User: The target is a GIY-YIG domain-containing protein from Bradyrhizobium, possibly just one domain of it: MRGEPKAVKAKFGQLIRSPMVQFPNAGERLDVPRLQGVYIIYDPKGRVAHVGRTVRGKRGLHQRLSNHMQGKSSFVAKALDGKGSVLRGRYKYRFIEIKGNRLRAFLEAFAIGQLCPDHIGDGALLSE

The starting binder is an antibody Fv: VH: QVQLLESGAELARPGASVKLSCKASGYTFNFYFIQWVRQRPGQGLEWIGAIHMKFGFIRYSQKFKGKATLTADTSSSTASMQLSSLASEDSAVYYCARQEGNDEYWGQGTSVTVSS VL: DIQMTQSPSSLSASLGGKVTITCKANQDIKRYIAWYQHKPGKGPRLLIYYNKYLASGISSRFSGSGSGRDYSFSISNLEPEDAATYYCLQTYSDASTFGGGTKLEIK

Predicted starting complex, target first:
């Protein structure tokens, strides 16, 4: 547990400085690594729509962001009426790689509290 | 229509300090970094540092640690850079920029002249 | 801080042509690189971020590519307004670093 609050804060600083990348247009490939991490989704006006983390899926960030575009997430169901295609060419995201499960969970919770995204999933509120 | 309003030109003597300001207008969110860049006469661009307007994270180029001090006032959407112990090599045009992914807004630059 | 070596330092090209500018980092920067245009009397202008993504409102005549330590930036179908100085900026580390710049003249 030593240094965890400091490490979480440092990773949050890195996350909010990471590049903001637009979701790919139809027919384009999603350009994110197949690594574990934490991500932020922004609406077209730059407001924070959603913060999430990967769980232990083998394809990591790529799988998680692809699920959003395919309409396979609580975020898309509730915020976009199930239409994941609305993300394409309009919404943007940031991410960083975080290998450790515990640090990903803490960073996600910290980022949710700091950014106050429009969508809060039930799991995010219970992931203390 | 976001605009960055930089403070006016500065004339200073060696050893003095100056404080440059950069105010964002036409925008209501403070979730962005302000970065500072300079260009000395006849030279290329130099990255000085950056500060997050909401969270106060500060980053400095190694060259400018101890030379530049970045601060932010979120209530007025104003970032400031204090330059200390001015020398002739600090004479330059100083730019601020709002750094937000694929959207960046730049000030027109503030001239600092250090002369005896 | 990460060092960026940009080349060439200057370049002349004809209207309608194509130019390529390179930057080499002294370590892997994992595509965290941006490209800027700078004209006298104006603030710099972001053209490309995160290696290959066009900034808002920037023509697709500008492009970026590369990986690891080696990155390239190209302008195709050159126009008179492209006369400027161009810079790469690594954004991988906490402290960003500009390349030395490339002055482009259009003849």
């Amino acid at each position: 547990m030593r240094g965890e609050p400091k490490a979480v804060k440092a990773k949050f600083g890195q996350l909010i400085r990471s590049p903001m990348v637009q979701f790919p247009n139809a027919g384009e490939r999603l350009d994110v690594p197949r690594l574990q991490g934490v991500y932020i989704i922004y609406d077209p006006k730059g407001r924070v729509a959603h913060v999430g983390r990967t769980v232990r899926g083998k394809r990591g960030l790529h799988q998680r962001l692809s699920n959003h575009m395919q309409g396979k997430s609580s975020f898309v169901a509730k915020a976009l009426d199930g239409k994941g295609s609305v993300l394409r060419g309009r919404y943007k995201y940031r991410f960083i790689e975080i290998k450790g499960n515990r640090l990903r969970a803490f960073l996600e919770a910290f980022a949710i509290g700091q950014l106050c995204p429009d969508h809060i999933g039930d799991g995010a509120l219970l992931s203390e | 229509q976001v605009q960055l309003l930089e403070s006016g030109a500065e004339l200073a003597r060696p050893g003095a300090s100056v404080k440059l300001s950069c105010k964002a207008s036409g925008y209501t969110f403070n979730f962005y970094f302000i970065q500072w860049v300079r260009q000395r006469p006849g030279q290329g661009l130099e990255w000085i540092g950056a500060i997050h307007m909401k969270f106060g994270f500060i980053r400095y180029s190694q060259k400018f640690k101890g030379k530049a001090t970045l601060t932010a006032d979120t209530s007025s959407s104003t970032a400031s850079m204090q330059l200390s112990s001015l020398a002739s090599e600090d004479s330059a045009v100083y730019y601020c920029a709002r750094q937000e992914g694929n959207d960046e807004y730049w000030g027109q630059g503030t001239s600092v002249t250090v002369s005896s | 801080d990460i060092q960026m070596t940009q080349s060439p330092s200057s370049l002349s090209a004809s209207l309608g042509g194509k130019v390529t500018i390179t930057c080499k980092a002294n370590q892997d920067i994992k595509r965290y690189i941006a490209w800027y245009q700078h004209k006298p009397g104006k603030g710099p202008r972001l053209l490309i971020y995160y290696n290959k993504y066009l900034a808002s409102g920037i023509s697709s005549r500008f492009s970026g590519s590369g990986s690891g330590r080696d990155y390239s930036f190209s302008i195709s179908n050159l126009e008179p307004e492209d006369a400027a100085t161009y810079y790469c900026l690594q954004t991988y580390s906490d402290a960003s670093t500009f390349g030395g710049g490339t002055k482009l003249e259009i003849k």

Where does it sit?

Advisor: The site includes a helix running from target Lys9 to Arg17, the following loop through Val21, and nearby Asp31, Gln114 and Leu115. VH lies mainly along the helix, while VL covers Arg17, the loop and Asp31. Numbering is sequential along each chain. Nothing here is measured in a lab: structures and effects alike are computed.

User: Will the target be bound less tightly after VL D94Q?

Advisor: Yes, far less tightly, the prediction says. In the baseline, the best design so far, this CDR-L3 aspartate hydrogen-bonds through its backbone to target Arg17. With glutamine, no reliable pose emerges. Glutamine has the same backbone atoms, so aspartate's charge or short reach may matter.

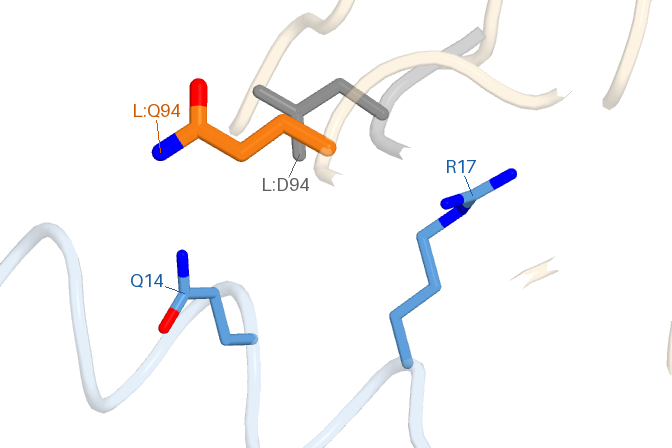
VL D94Q beside target Gln14 and Arg17, with the old side chain gray, the new one orange and target residues blue. The close-ups each come from a single predicted structure, whose polar contacts are dashed; a bond that most other predictions lack is treated as absent in the text.

User: Which direction does affinity move with VH F29L?

Advisor: Sharply downward, as modelled. Phe29 in CDR-H1 rests against target Arg47, and with leucine the antibody's placement becomes uncertain. The ring may offer the arginine a flat face, or support its own loop.

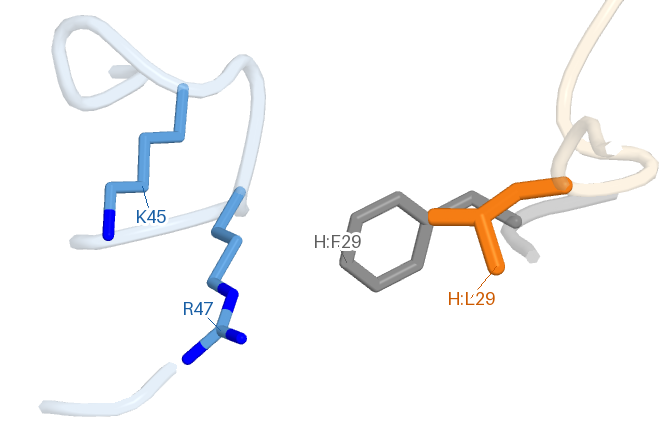
VH F29L with target Lys45 and Arg47.

User: Suppose VL R31F is introduced. What happens to binding?

Advisor: It is expected to weaken greatly. Arg31 in CDR-L1 forms a salt bridge with target Asp31, and the phenylalanine design has no dependable pose. A nonpolar ring cannot pair with a carboxylate, which plausibly explains the loss.

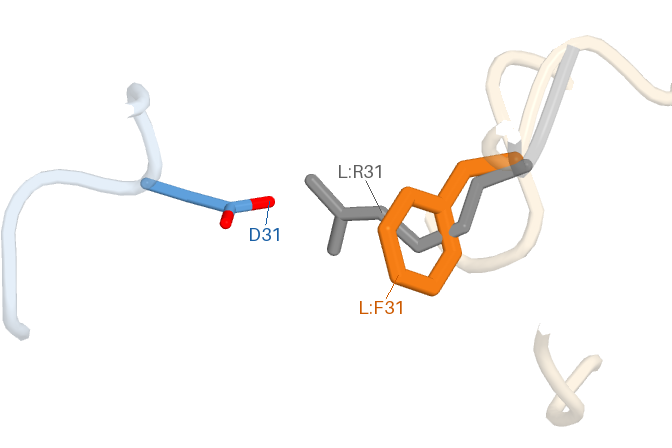
VL R31F laid onto the baseline's pose, with target Asp31.

User: Will VL D94Y loosen the hold on the target?

Advisor: Yes, the predicted hold is much looser. Aspartate's backbone bond to target Arg17 gives way to a complex too uncertain to read. Like glutamine, tyrosine is neutral and larger, so charge and size both remain possible causes.

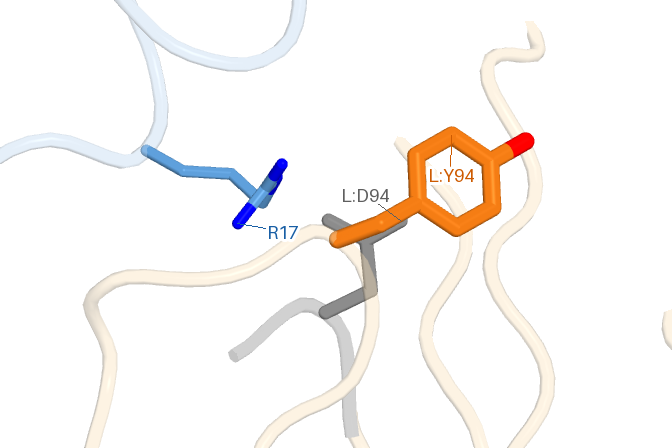
VL D94Y with target Arg17.

User: Which way does affinity go with VL Y50F/K52H?

Advisor: Steeply down, by prediction. In CDR-L2, Tyr50 lies against target Pro19 and Val21, and Lys52 makes another salt bridge to target Asp31. The double swap leaves no trustworthy pose. Mostly neutral histidine is probably a poor substitute for lysine, but tyrosine's hydroxyl goes too, so neither swap can be singled out.

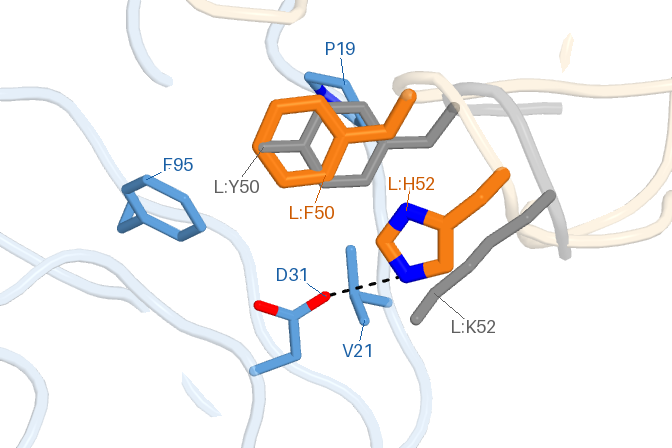
VL Y50F/K52H with target Pro19, Val21, Asp31 and Phe95.

User: Suppose the binder takes VH Y27D. What then?

Advisor: Binding would probably be far weaker. Tyr27 has no consistent contact with the target, yet with aspartate the antibody finds no convincing placement. Contacts don't explain this; perhaps the ring helps shape CDR-H1.

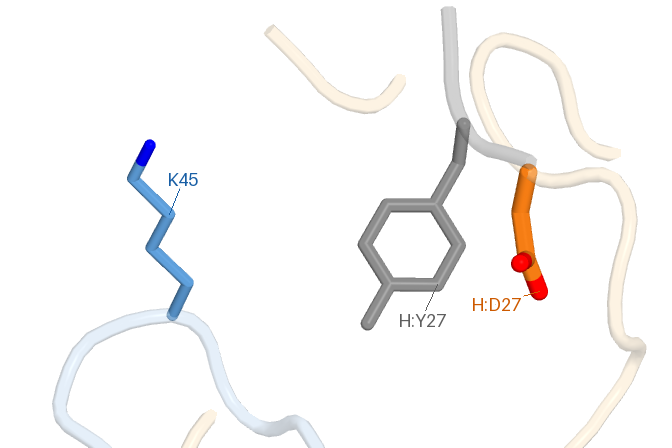
VH Y27D laid onto the baseline's pose, with target Lys45.

User: Will the target be held less tightly after VH F33W?

Advisor: No, more tightly, according to the prediction. Phe33 in CDR-H1 sits against target Ile16 and Arg17. Tryptophan keeps both contacts and adds a hydrogen bond to the Ile16 backbone. Its broad ring and NH donor seem well suited to the end of a helix, where backbone carbonyls are often free. This design becomes the baseline.

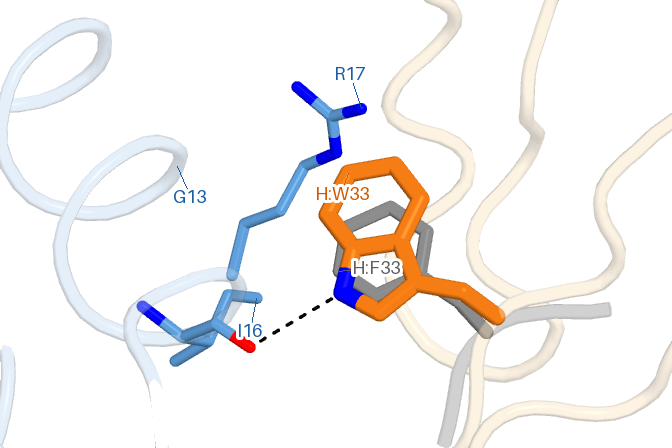
VH F33W with target Gly13, Ile16 and Arg17.

User: Where does affinity head with VL R31L/Y32R?

Advisor: Far downward, in the prediction. VL Arg31 pairs with target Asp31 and VL Tyr32 leans on target Pro19, but the new design has no clear pose. An arginine one position along apparently cannot make up for losing both the original charge and the ring, though their separate costs are unknown.

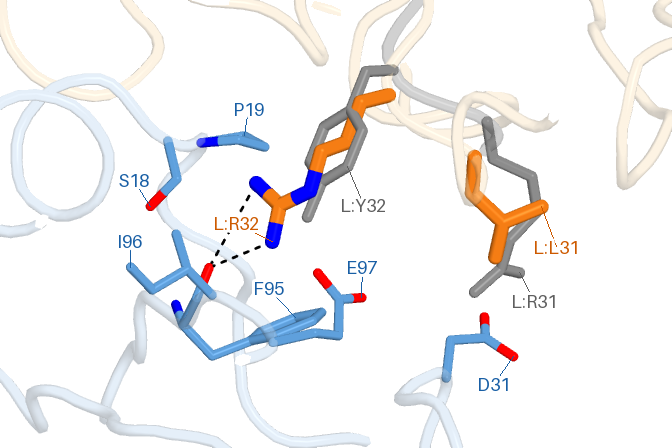
VL R31L/Y32R with target Ser18, Pro19, Asp31 and Phe95 through Glu97.

User: Suppose VH R59L and VL S93G go in together. What happens?

Advisor: Binding would likely improve. VH Arg59 in CDR-H2 only grazes target Ala10, Gly13 and Gln14, whereas leucine settles against target Arg17. That may replace like-charge repulsion with useful packing. VL Gly93 keeps serine's backbone hydrogen bond to Arg17. Neither swap can be credited alone, and both join the baseline.

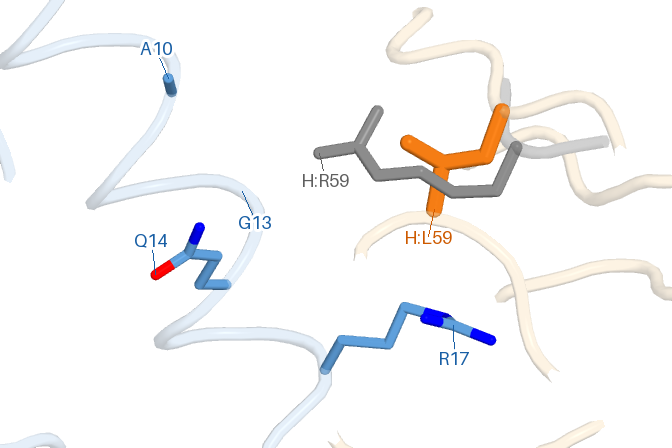
VH R59L with target Ala10, Gly13, Gln14 and Arg17.

User: Will binding be less tight after VH W33H?

Advisor: Yes, it is computed to be far less tight. Tryptophan touches target Ile16 and Arg17, while histidine reaches only Arg17. VL Lys52 gains some packing on target Asp31, evidently too little to compensate. Phenylalanine and tryptophan both reach Ile16, which suggests that this position needs a large hydrophobic ring and that a donor alone is not enough.

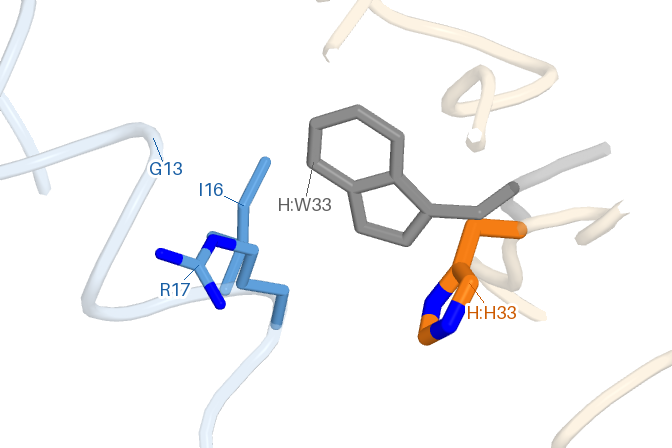
VH W33H with target Gly13, Ile16 and Arg17.

User: Which direction does affinity take with VL R31Y?

Advisor: Strongly downward, as computed. The salt bridge to target Asp31 disappears, and tyrosine makes no lasting contact in its place. Together with the phenylalanine and leucine designs, this points to a need for positive charge that a hydroxyl cannot meet.

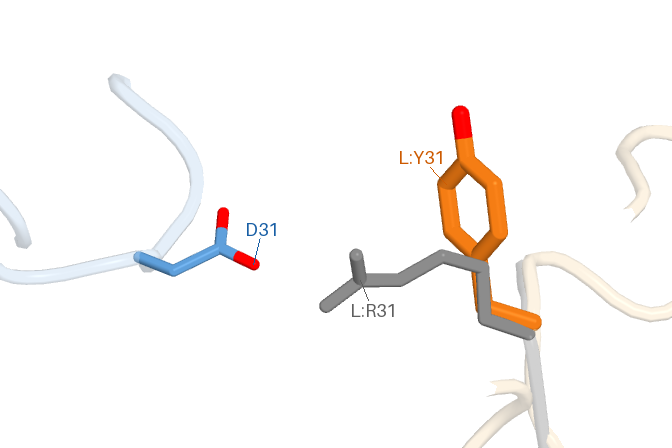
VL R31Y with target Asp31.

User: Suppose VL D94R is introduced. How does binding respond?

Advisor: It would probably weaken. In the current baseline, Asp94 hydrogen-bonds to target Gln14 as well as making its backbone bond to Arg17. Arginine keeps the backbone bond but loses Gln14. It also brings positive charge near Arg17, which may add to the cost.

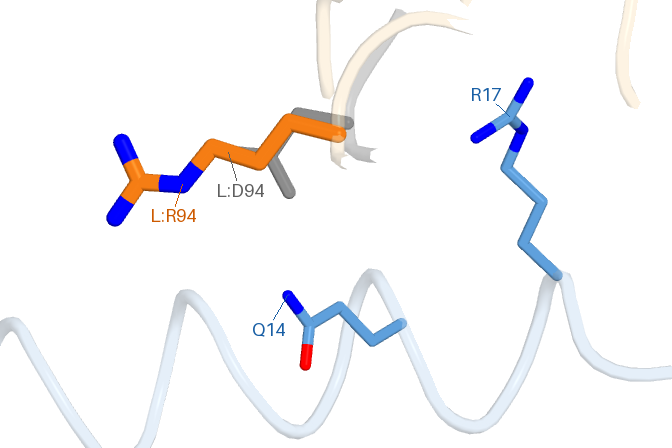
VL D94R with target Gln14 and Arg17.

User: Will the target be bound less tightly with VL D94W?

Advisor: Yes, less tightly, as modelled. Tryptophan finds a contact with target Ala10 but gives up the bonds to both Gln14 and Arg17. Glutamine, tyrosine, arginine and tryptophan are all larger than aspartate and lack its negative charge, so a short acidic side chain seems to fit best.

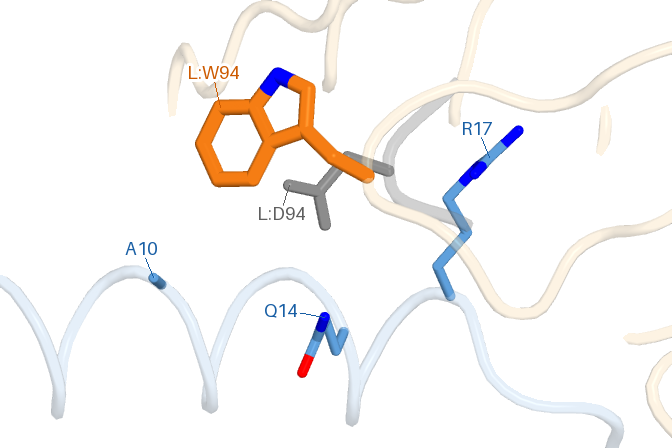
VL D94W with target Ala10, Gln14 and Arg17.

User: Which way does affinity move with VL N51S?

Advisor: Upward, by prediction. Neither asparagine nor serine at this CDR-L2 position touches the target consistently, but VL Tyr32 gains a contact with target Ser18. The smaller residue may let the neighboring loops settle closer, although direct contacts cannot show that. The swap is carried forward.

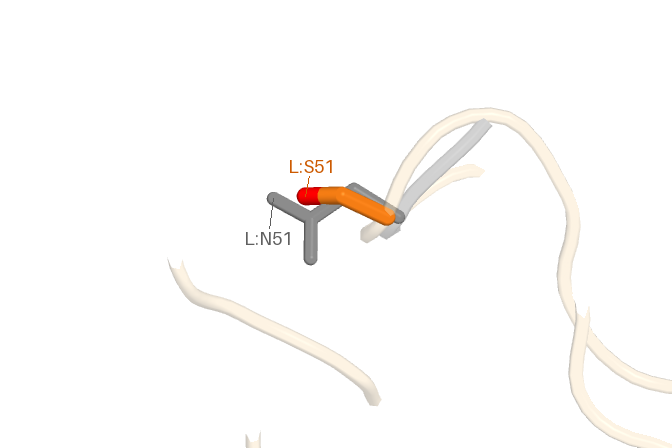
VL N51S, with no target residue close enough to be drawn.

User: Which design is best overall?

Advisor: The one combining VH F33W/R59L with VL N51S/S93G. It is predicted to bind far better than the start, with a confidently modelled interface: VH: QVQLLESGAELARPGASVKLSCKASGYTFNFYWIQWVRQRPGQGLEWIGAIHMKFGFILYSQKFKGKATLTADTSSSTASMQLSSLASEDSAVYYCARQEGNDEYWGQGTSVTVSS VL: DIQMTQSPSSLSASLGGKVTITCKANQDIKRYIAWYQHKPGKGPRLLIYYSKYLASGISSRFSGSGSGRDYSFSISNLEPEDAATYYCLQTYGDASTFGGGTKLEIK

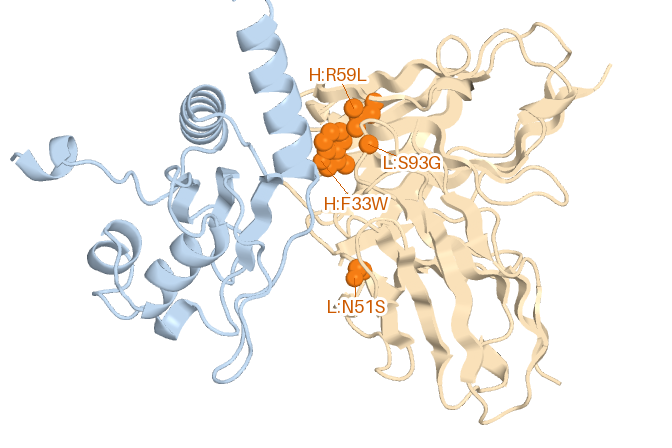
The whole final complex, with the target pale blue, the binder pale orange and side chains that differ from the start as orange spheres.

User: What does this target want from a binder?

Advisor: The predictions favor hydrophobic cover along the target helix. VH Trp33 is the best ring tried at its position, packing on Ile16 and Arg17 and bonding to the Ile16 backbone. VH His52, Phe55 and Phe57, none of them varied, surround Ile16, with the phenylalanines also covering Phe12. Target Arg17 is met by VH Leu59 and by hydrogen bonds from the VL Gly93 backbone and VL Ser96, while short, acidic VL Asp94 bonds to target Gln14.

Beyond the helix, they favor aromatic rings and complementary charge. VL Tyr32, Tyr50 and Tyr53 cover target Ser18, Pro19 and Val21, and VH Asn102 bonds to the target Met20 backbone. VL Arg31 and Lys52 both pair with target Asp31, and VL Lys30 pairs with target Glu97. Away from direct contact, serine is preferred to asparagine at VL 51.

They argue against removing the positive charges facing target Asp31, putting larger neutral or basic residues at VL 94, and shrinking VH 33 to histidine. They also favor keeping the rings of VH Tyr27 and Phe29, even though neither is among the final design's contacts.